Substitutions in a minibinder against the Yatapoxvirus 16L protein

The target is the 16L protein of Yatapoxvirus.

Target sequence: MENSCNFNNSIKNVIVFYINEKALIEEKKMLSCYENKLLNLIKEDCENIMLKYKPNLSYICSLLKVDDTSEENIKHIKDQIIESLENDNRPSVKLAIISLISMIVEMNGYKGKNIPMSFLIEDIALKISENSEDLINFINIKNKQKSFILKKVSYLFWWVSILCLLGYFIKNITKT

Starting binder: MRRERRRVLRLFLKFFIVLIYLEYNGDDPALRRAYYSFMYDEFKDMLDETDDPDLIEKIRYYLDYIERELE

Structure prediction before any mutation:
């Protein structure tokens, strides 16, 4: 129970840290070793999403009018995002939302001075972190699958190397 | 106008969520095809309800995108 509360707070801190990093805000907050591990996992997934789905994110940001940094529009953006999270709490949706907020802060030039935007980031990060074990397990499982594939590729290259050496020895033996 | 834009926004966000779900969970070709086909029908229905030329252009972009993915 106490560990569950610590995990929720840790993932919230990591999400806020990541979004601030995308906004090019200098972070003075130090992350724990555990939080840095989570940050690297979230950053990898979200950067891949932003690269692969940049046109989709750009169209959504255009419809949200993210360059309008008025309090009214930022509240509208927050309400749309929270509605999505209330309707669907799957880990993939949480990653999609983190990626969307990252695109929003990049496009609207948020540098930590727009108070409604800072509340949006905090409120959505809190909402995502309310049941954080599903997201943490999800991103950890993805890394185990990636590591397993890399190990299989390395094992294949090892066997190819052995077969090449064996062929060379056979050739040298039969020369005489 | 404003209500039209909000409906289109919800559809675009829904599709983005579908794309991310399929990226991380959708190795089943039948499931992938079913999601794309459903979204295609949603975009076609939305196109019939949309008058704004800018929104029509974006909806047609997604229709073309889905057609290529279903090939």
């Amino acid at each position: 129970m106490e560990n569950s509360c610590n995990f929720n707070n840790s993932i919230k801190n990591v999400i806020v840290f990541y979004i601030n990093e995308k906004a090019l805000i200098e972070e003075k907050k130090m992350l724990s070793c555990y939080e840095n591990k989570l940050l690297n996992l979230i950053k990898e997934d979200c950067e891949n999403i932003m690269l692969k789905y940049k046109p989709n994110l750009s169209y959504i940001c255009s419809l949200l009018k993210v360059d309008d940094t008025s309090e009214e529009n930022i509240k509208h953006i927050k309400d749309q995002i929270i509605e999505s999270l209330e309707n669907d709490n799957r880990p993939s949706v949480k990653l999609a939302i983190i990626s969307l907020i990252s695109m929003i802060v990049e496009m609207n030039g948020y540098k930590g001075k727009n108070i409604p935007m800072s509340f949006l980031i905090e409120d959505i990060a809190l909402k995502i972190s309310e049941n954080s074990e599903d997201l943490i397990n999800f991103i950890n499982i993805k890394n185990k699958q990636k590591s397993f594939i890399l190990k299989k590729v390395s094992y294949l290259f090892w066997w190819v190397s052995i077969l090449c050496l064996l062929g060379y020895f056979i050739k040298n033996i039969t020369k005489t | 106008m404003r209500r039209e834009r909000r409906r289109v926004l919800r559809l675009f966000l829904k599709f983005f969520i579908v794309l991310i779900y399929l990226e991380y969970n959708g190795d089943d070709p039948a499931l992938r095809r079913a999601y794309y086909s459903f979204m295609y029908d949603e975009f076609k229905d939305m196109l019939d309800e949309t008058d704004d030329p800018d929104l029509i252009e974006k909806i047609r972009y997604y229709l073309d995108y889905i057609e290529r993915e279903l090939e």

Every structure and every effect on binding described here is a computational prediction, not a measurement.

1. With leucine 13 changed to alanine and tyrosine 65 to arginine, would the binder hold the target more or less tightly than the starting design, our first template? Neither; binding is predicted to be about the same. Leu13, on binder helix 1, rests against target Ile60, which alanine only grazes. On helix 3, Arg65 loses the tyrosine's faint contact with target Tyr53. A few neighboring contacts also lapse, yet the full bulk of Leu13 seems dispensable.

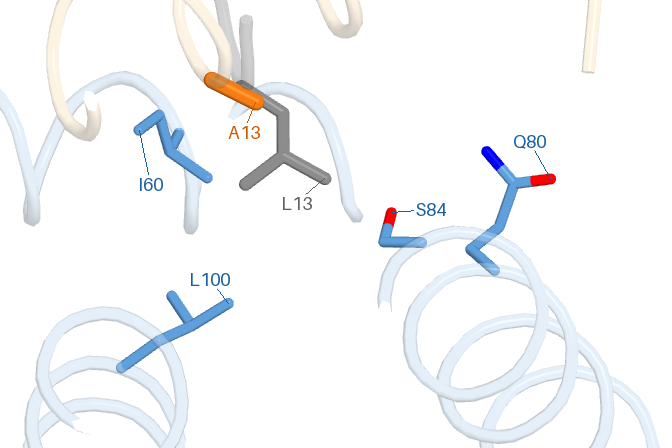
Leucine 13 to alanine near target Ile60, Gln80, Ser84 and Leu100, with the old side chain gray, the new one orange and target residues blue. Throughout, dashed lines are the polar contacts of just the one model drawn; the discussion ignores those that don't recur across predictions.

2. Is a design with binder leucine 13 to phenylalanine, tyrosine 24 to phenylalanine and leucine 55 to arginine a weaker or stronger partner for the target? Neither, the prediction suggests. Phe13 trades target Ile60 for Ser84 and Ile97. Phe24, on helix 1, keeps the tyrosine's contacts with target Asp45, Ile49, Phe138 and Lys142 and adds Leu95, while position 55 on helix 3 stays peripheral. Position 13 appears to accept both small and large nonpolar side chains.

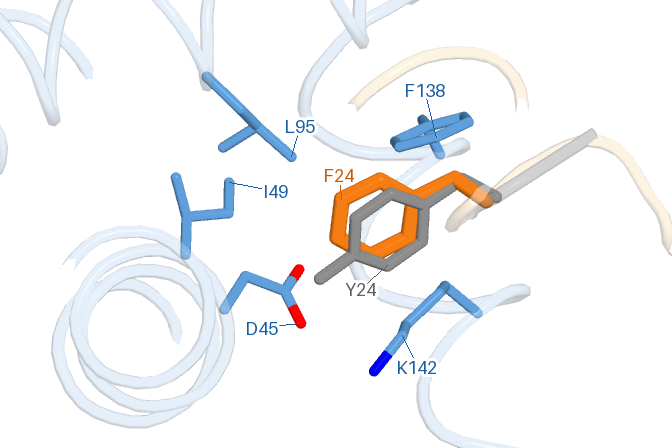
Tyrosine 24 to phenylalanine among target Asp45, Ile49, Leu95, Phe138 and Lys142.

3. If the binder carried tyrosine 21 to tryptophan, glutamate 23 to phenylalanine and lysine 58 to isoleucine, would its binding get stronger? No, it is predicted to weaken instead. On helix 1, Phe23 gives up the glutamate's salt bridge to target Lys52 and hydrogen bond to Tyr53, lying against both residues and Ile49. Trp21 still meets target Arg90, and Ile58 on helix 3 still meets target Tyr59. The lost polar bonds are conspicuous, but no single substitution can be blamed.

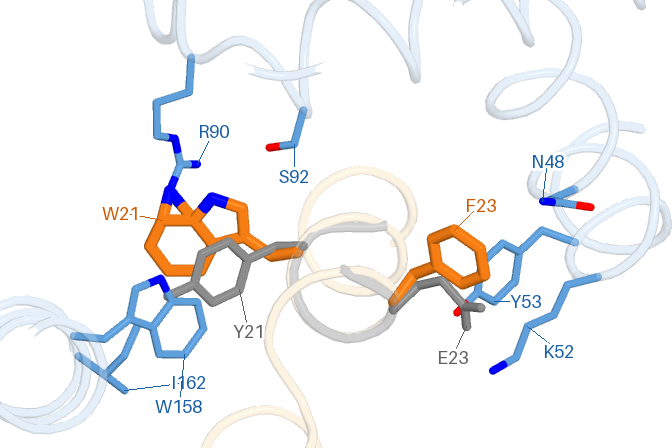
Glutamate 23 to phenylalanine and tyrosine 21 to tryptophan, with target Asn48, Lys52, Tyr53, Arg90 and Ser92.

4. Would a design with binder arginine 5 changed to threonine bind the target better or worse than the template? Neither; the computed result is about the same. Arg5, early in helix 1, lies against target Leu63 and Lys65, bringing two positive charges together. Threonine removes that pairing but hardly reaches Leu63. Relief from repulsion may offset the lost packing, or both may matter little.

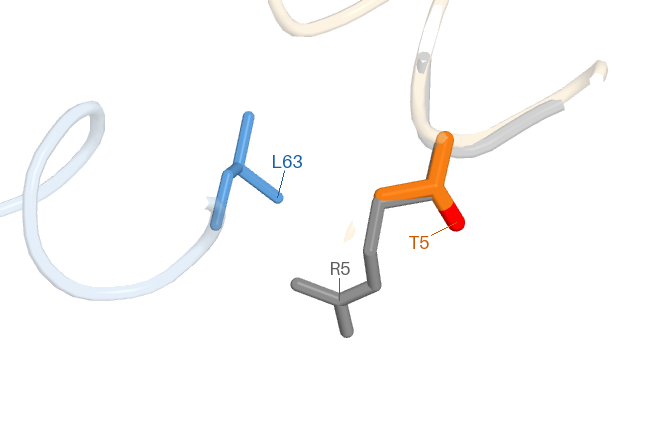
Arginine 5 to threonine beside target Leu63.

5. Does binder methionine 46 to glutamine make a weaker or stronger partner? Apparently neither, as modelled. This position is on helix 2, and neither side chain makes a lasting contact with the target, which probably explains why the more polar residue changes little.

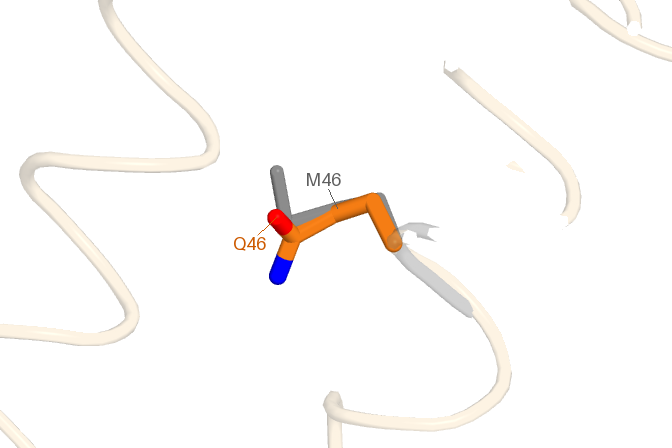
Methionine 46 to glutamine, with no target residue close enough to show.

6. If the binder carried leucine 13 to asparagine and tyrosine 61 to methionine, would its binding get stronger? No, it is predicted to be far weaker. In the template, Leu13 meets target Ile60, and Tyr61 on helix 3 meets target Tyr59. The new design has no reliably predicted placement, so its contacts cannot be read. Since position 13 tolerates alanine and phenylalanine, burying a polar amide there is a plausible cost, but losing the Tyr61 ring could also be responsible.

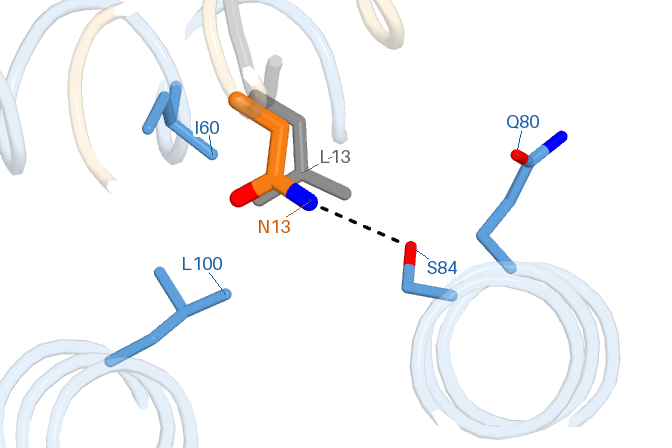
Leucine 13 to asparagine, with target Ile60, Gln80, Ser84 and Leu100.

7. With glutamate 23 changed to lysine, would the binder hold the target more or less tightly than the template? Neither; binding is expected to stay about the same. The charge reversal removes the bonds to target Lys52 and Tyr53, but the lysine hydrogen-bonds to target Asn48 and leans on Ile49. The salt bridge therefore looks replaceable, and its loss alone is an unlikely explanation for design 3.

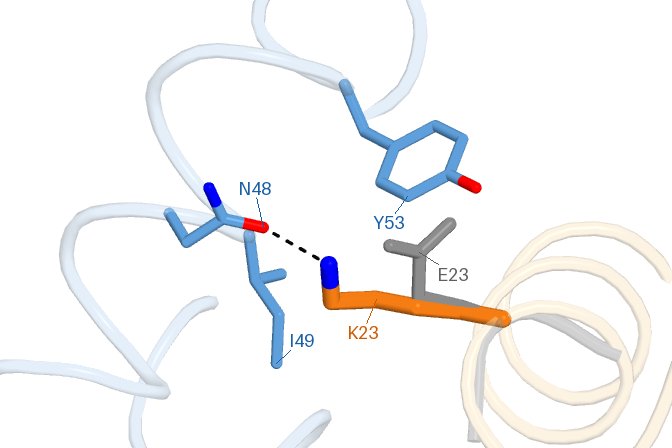
Glutamate 23 to lysine near target Asn48, Ile49 and Tyr53.

8. Is the design with binder isoleucine 20 to valine a weaker or stronger partner? Stronger, the prediction says. Ile20, on helix 1, sits among target Ile49, Tyr53, Ser92 and Ala96. Valine, one carbon smaller, keeps all but Tyr53, and binder Glu23 gains a hydrogen bond to target Asn48. The smaller branched side chain may let the helix settle more comfortably into a tight spot. This design becomes the template.

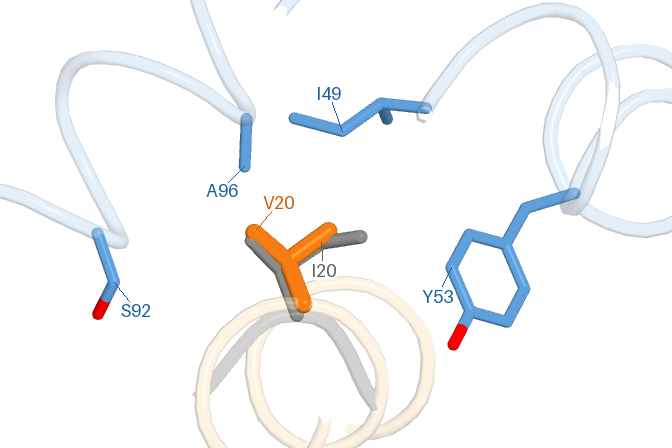
Isoleucine 20 to valine among target Ile49, Tyr53, Ser92 and Ala96.

9. If the binder carried asparagine 25 to phenylalanine and lysine 58 to glutamine, would its binding get stronger? Yes, it is predicted to. Asn25 on helix 1 has no consistent partner, whereas Phe25 reaches target Phe138. Gln58 keeps the lysine's contact with target Tyr59, without the charge. The new aromatic pairing is a plausible source of the gain, though the substitutions are not tested separately. Both enter the template.

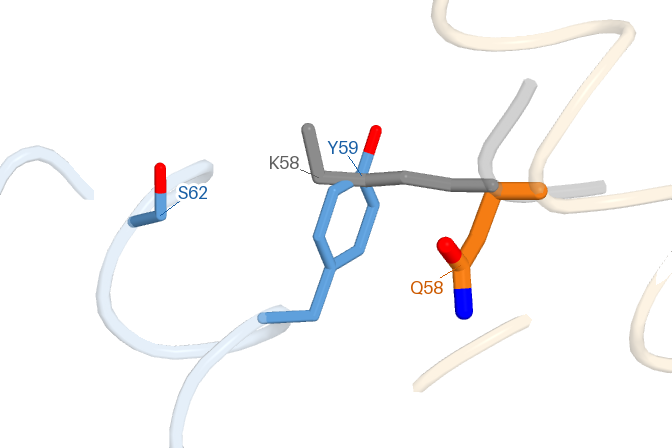
Lysine 58 to glutamine beside target Tyr59 and Ser62.

10. Would a design with binder isoleucine 56 changed to arginine bind better or worse than the template? Neither; the prediction is about the same. This helix 3 position does not engage the target with either side chain, so the added charge seems to have no partner to attract or repel.

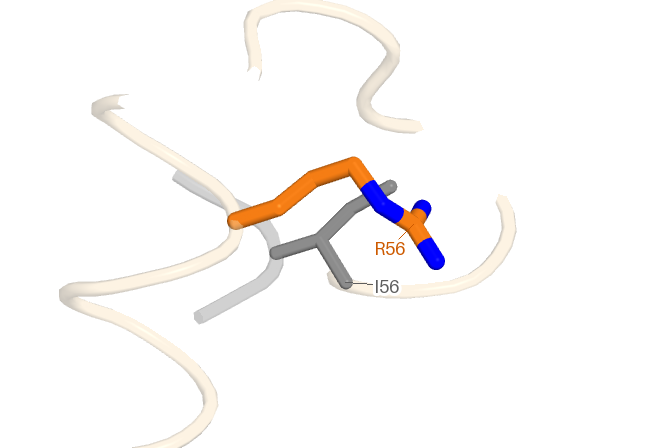
Isoleucine 56 to arginine, with no target residue near enough to draw.

11. Does binder arginine 6 to glutamine make a weaker or stronger partner? Neither, by the computation. Arg6 on helix 1 just brushes target His76, while glutamine forms a hydrogen bond to target Gln80. Such a bond at the edge of an interface may gain little over bonding to water.

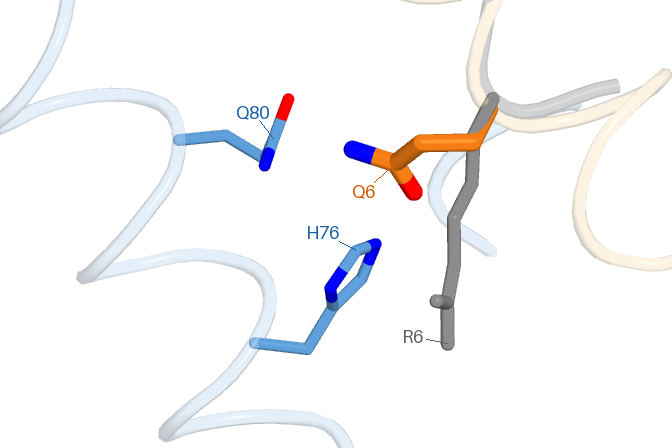
Arginine 6 to glutamine near target His76 and Gln80.

12. If the binder carried glutamate 23 to tyrosine, leucine 63 to isoleucine and tyrosine 65 to aspartate, would its binding get stronger? Yes, stronger binding is predicted. Tyr23 replaces the glutamate's bonds to target Asn48, Lys52 and Tyr53 with packing against Ile49, Lys52 and Tyr53. Binder Val20 now reaches target Tyr53, while binder Tyr62 loses its hydrogen bond to target Asn56. Binder positions 63 and 65, on helix 3, stay clear of the target before and after. Tyr23 is thus a tempting explanation, but phenylalanine makes the same contacts in design 3, which fares worse, so the hydroxyl or the accompanying substitutions may make the difference. All three are carried into the template.

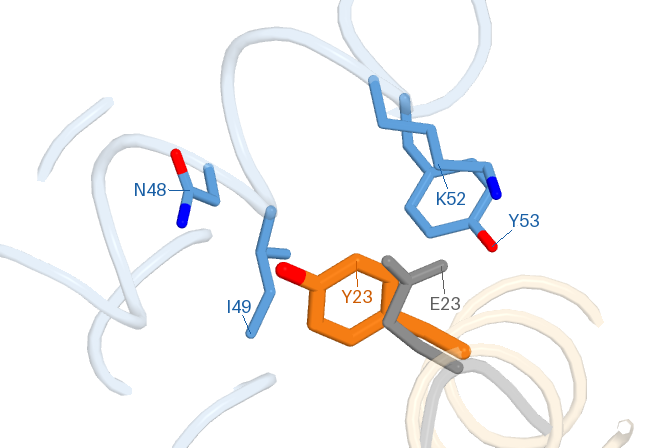
Glutamate 23 to tyrosine beside target Asn48, Ile49, Lys52 and Tyr53.

13. With phenylalanine 15 changed to tyrosine, tyrosine 24 to phenylalanine and leucine 55 to methionine, would the binder hold the target more or less tightly than the template? Neither; binding is modelled as about the same. Phe24 loses the tyrosine's hydrogen bond to target Asp45 and its contact with Lys144, but the ring stays against Asp45, Ile49, Leu95 and Phe138. Position 15 on helix 1 still only skims target Asn56, as position 55 does target Tyr59 and Leu63. As in design 2, the hydroxyl at position 24 appears optional.

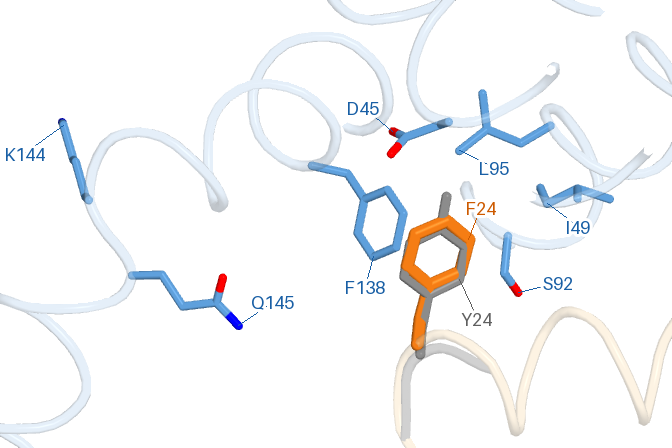
Tyrosine 24 to phenylalanine among target Asp45, Ile49, Leu95, Phe138 and Lys144.

14. Is the design with binder phenylalanine 16 to tryptophan a weaker or stronger partner? Weaker, according to the prediction. Phe16, on helix 1, fills a pocket lined by target Ile49, Tyr53, Leu57, Ile60 and Ala96. Tryptophan keeps these contacts and adds a hydrogen bond to the Ala96 backbone, but the binder shifts. Among other changes, binder Phe12 leaves target Tyr59 and binder Leu13 leaves target Ile60. The larger ring probably fits only by displacing the helix.

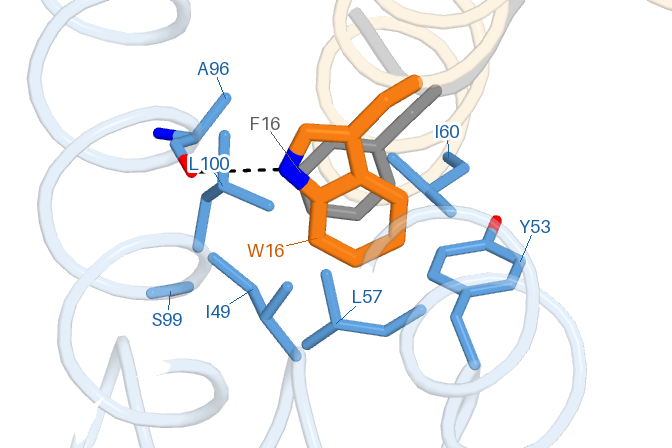
Phenylalanine 16 to tryptophan among target Ile49, Tyr53, Leu57, Ile60 and Ala96.

15. If the binder carried leucine 55 to asparagine, would its binding get stronger? No, it is expected to stay about the same. Leucine is only loosely in touch with target Tyr59 and Leu63. Asparagine hydrogen-bonds to Tyr59, and binder Phe12 gains contact with target Ile60. Arginine and methionine are also tolerated at position 55, suggesting that this edge site contributes little.

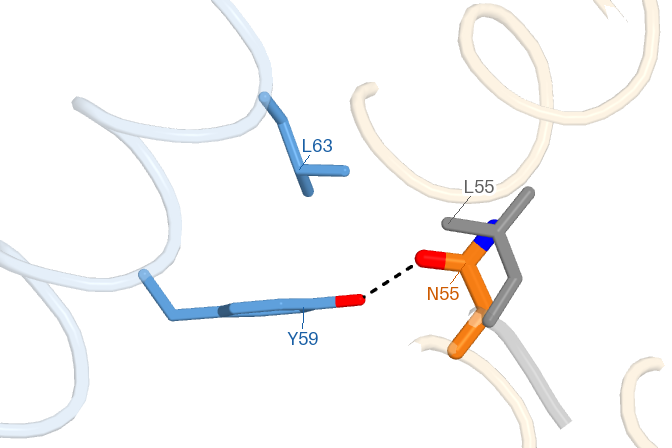
Leucine 55 to asparagine near target Tyr59 and Leu63.

16. Would a design with binder phenylalanine 16 changed to isoleucine bind better or worse than the template? Worse, the prediction indicates. Isoleucine still touches target Tyr53, Leu57 and Ile60 but no longer reaches Ile49 or Ala96. New contacts from binder Leu19 to target Asn56 and binder Tyr35 to target Arg90 do not make up the difference. Taken with the tryptophan result, this suggests a pocket matched to phenylalanine's size and shape.

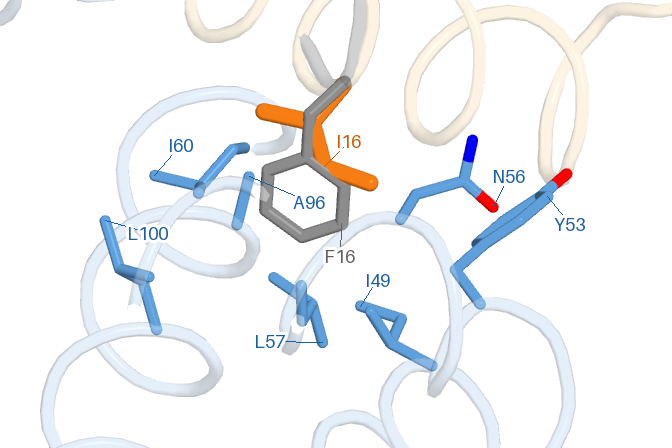
Phenylalanine 16 to isoleucine among target Ile49, Tyr53, Leu57, Ile60 and Ala96.

The best overall is design 12, with a confidently modelled interface and predicted binding far better than the start. It differs from the starting binder at Val20, Tyr23, Phe25, Gln58, Ile63 and Asp65.

Final binder: MRRERRRVLRLFLKFFIVLVYLYYFGDDPALRRAYYSFMYDEFKDMLDETDDPDLIEQIRYYIDDIERELE

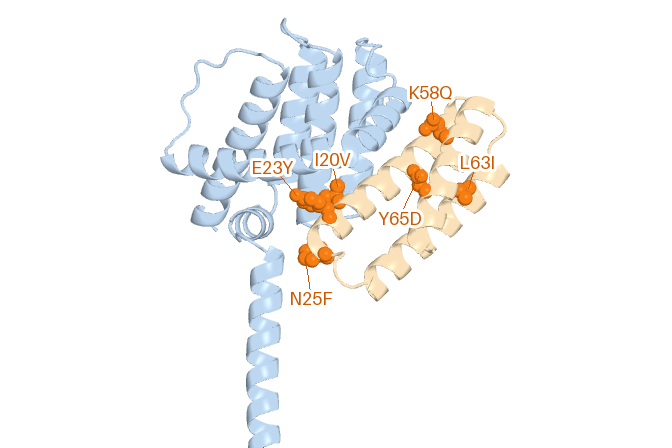
The final complex, with the target pale blue, the binder pale orange and the side chains that differ from the start as orange spheres.

What does this target want from a binder? The predictions favor a largely nonpolar face on helix 1. At its center they favor phenylalanine at binder position 16, in the pocket between target Ile49, Tyr53, Leu57, Ile60 and Ala96, and valine over isoleucine at position 20. Binder Leu9, Phe12 and Leu13 cover target Tyr59, Ile60, Leu63 and Leu64, with latitude in size at position 13. Binder Arg10 pairs with target Glu83, though its importance is untested.

At the far end of that helix, either tyrosine or phenylalanine serves at binder position 24, against target Ile49, Leu95 and Phe138. Binder Tyr23 beside target Lys52 and Tyr53, Phe25 against target Phe138, and Gln58 of helix 3 against target Tyr59 all belong to improved designs, although none is tested alone.

The predictions argue against tryptophan or isoleucine at binder position 16. They also discourage combining Asn13 with Met61, or Trp21 with Phe23 and Ile58. Extra hydrogen bonds from binder positions 6 and 55, and substitutions away from the target at 46 and 56, bring no predicted gain.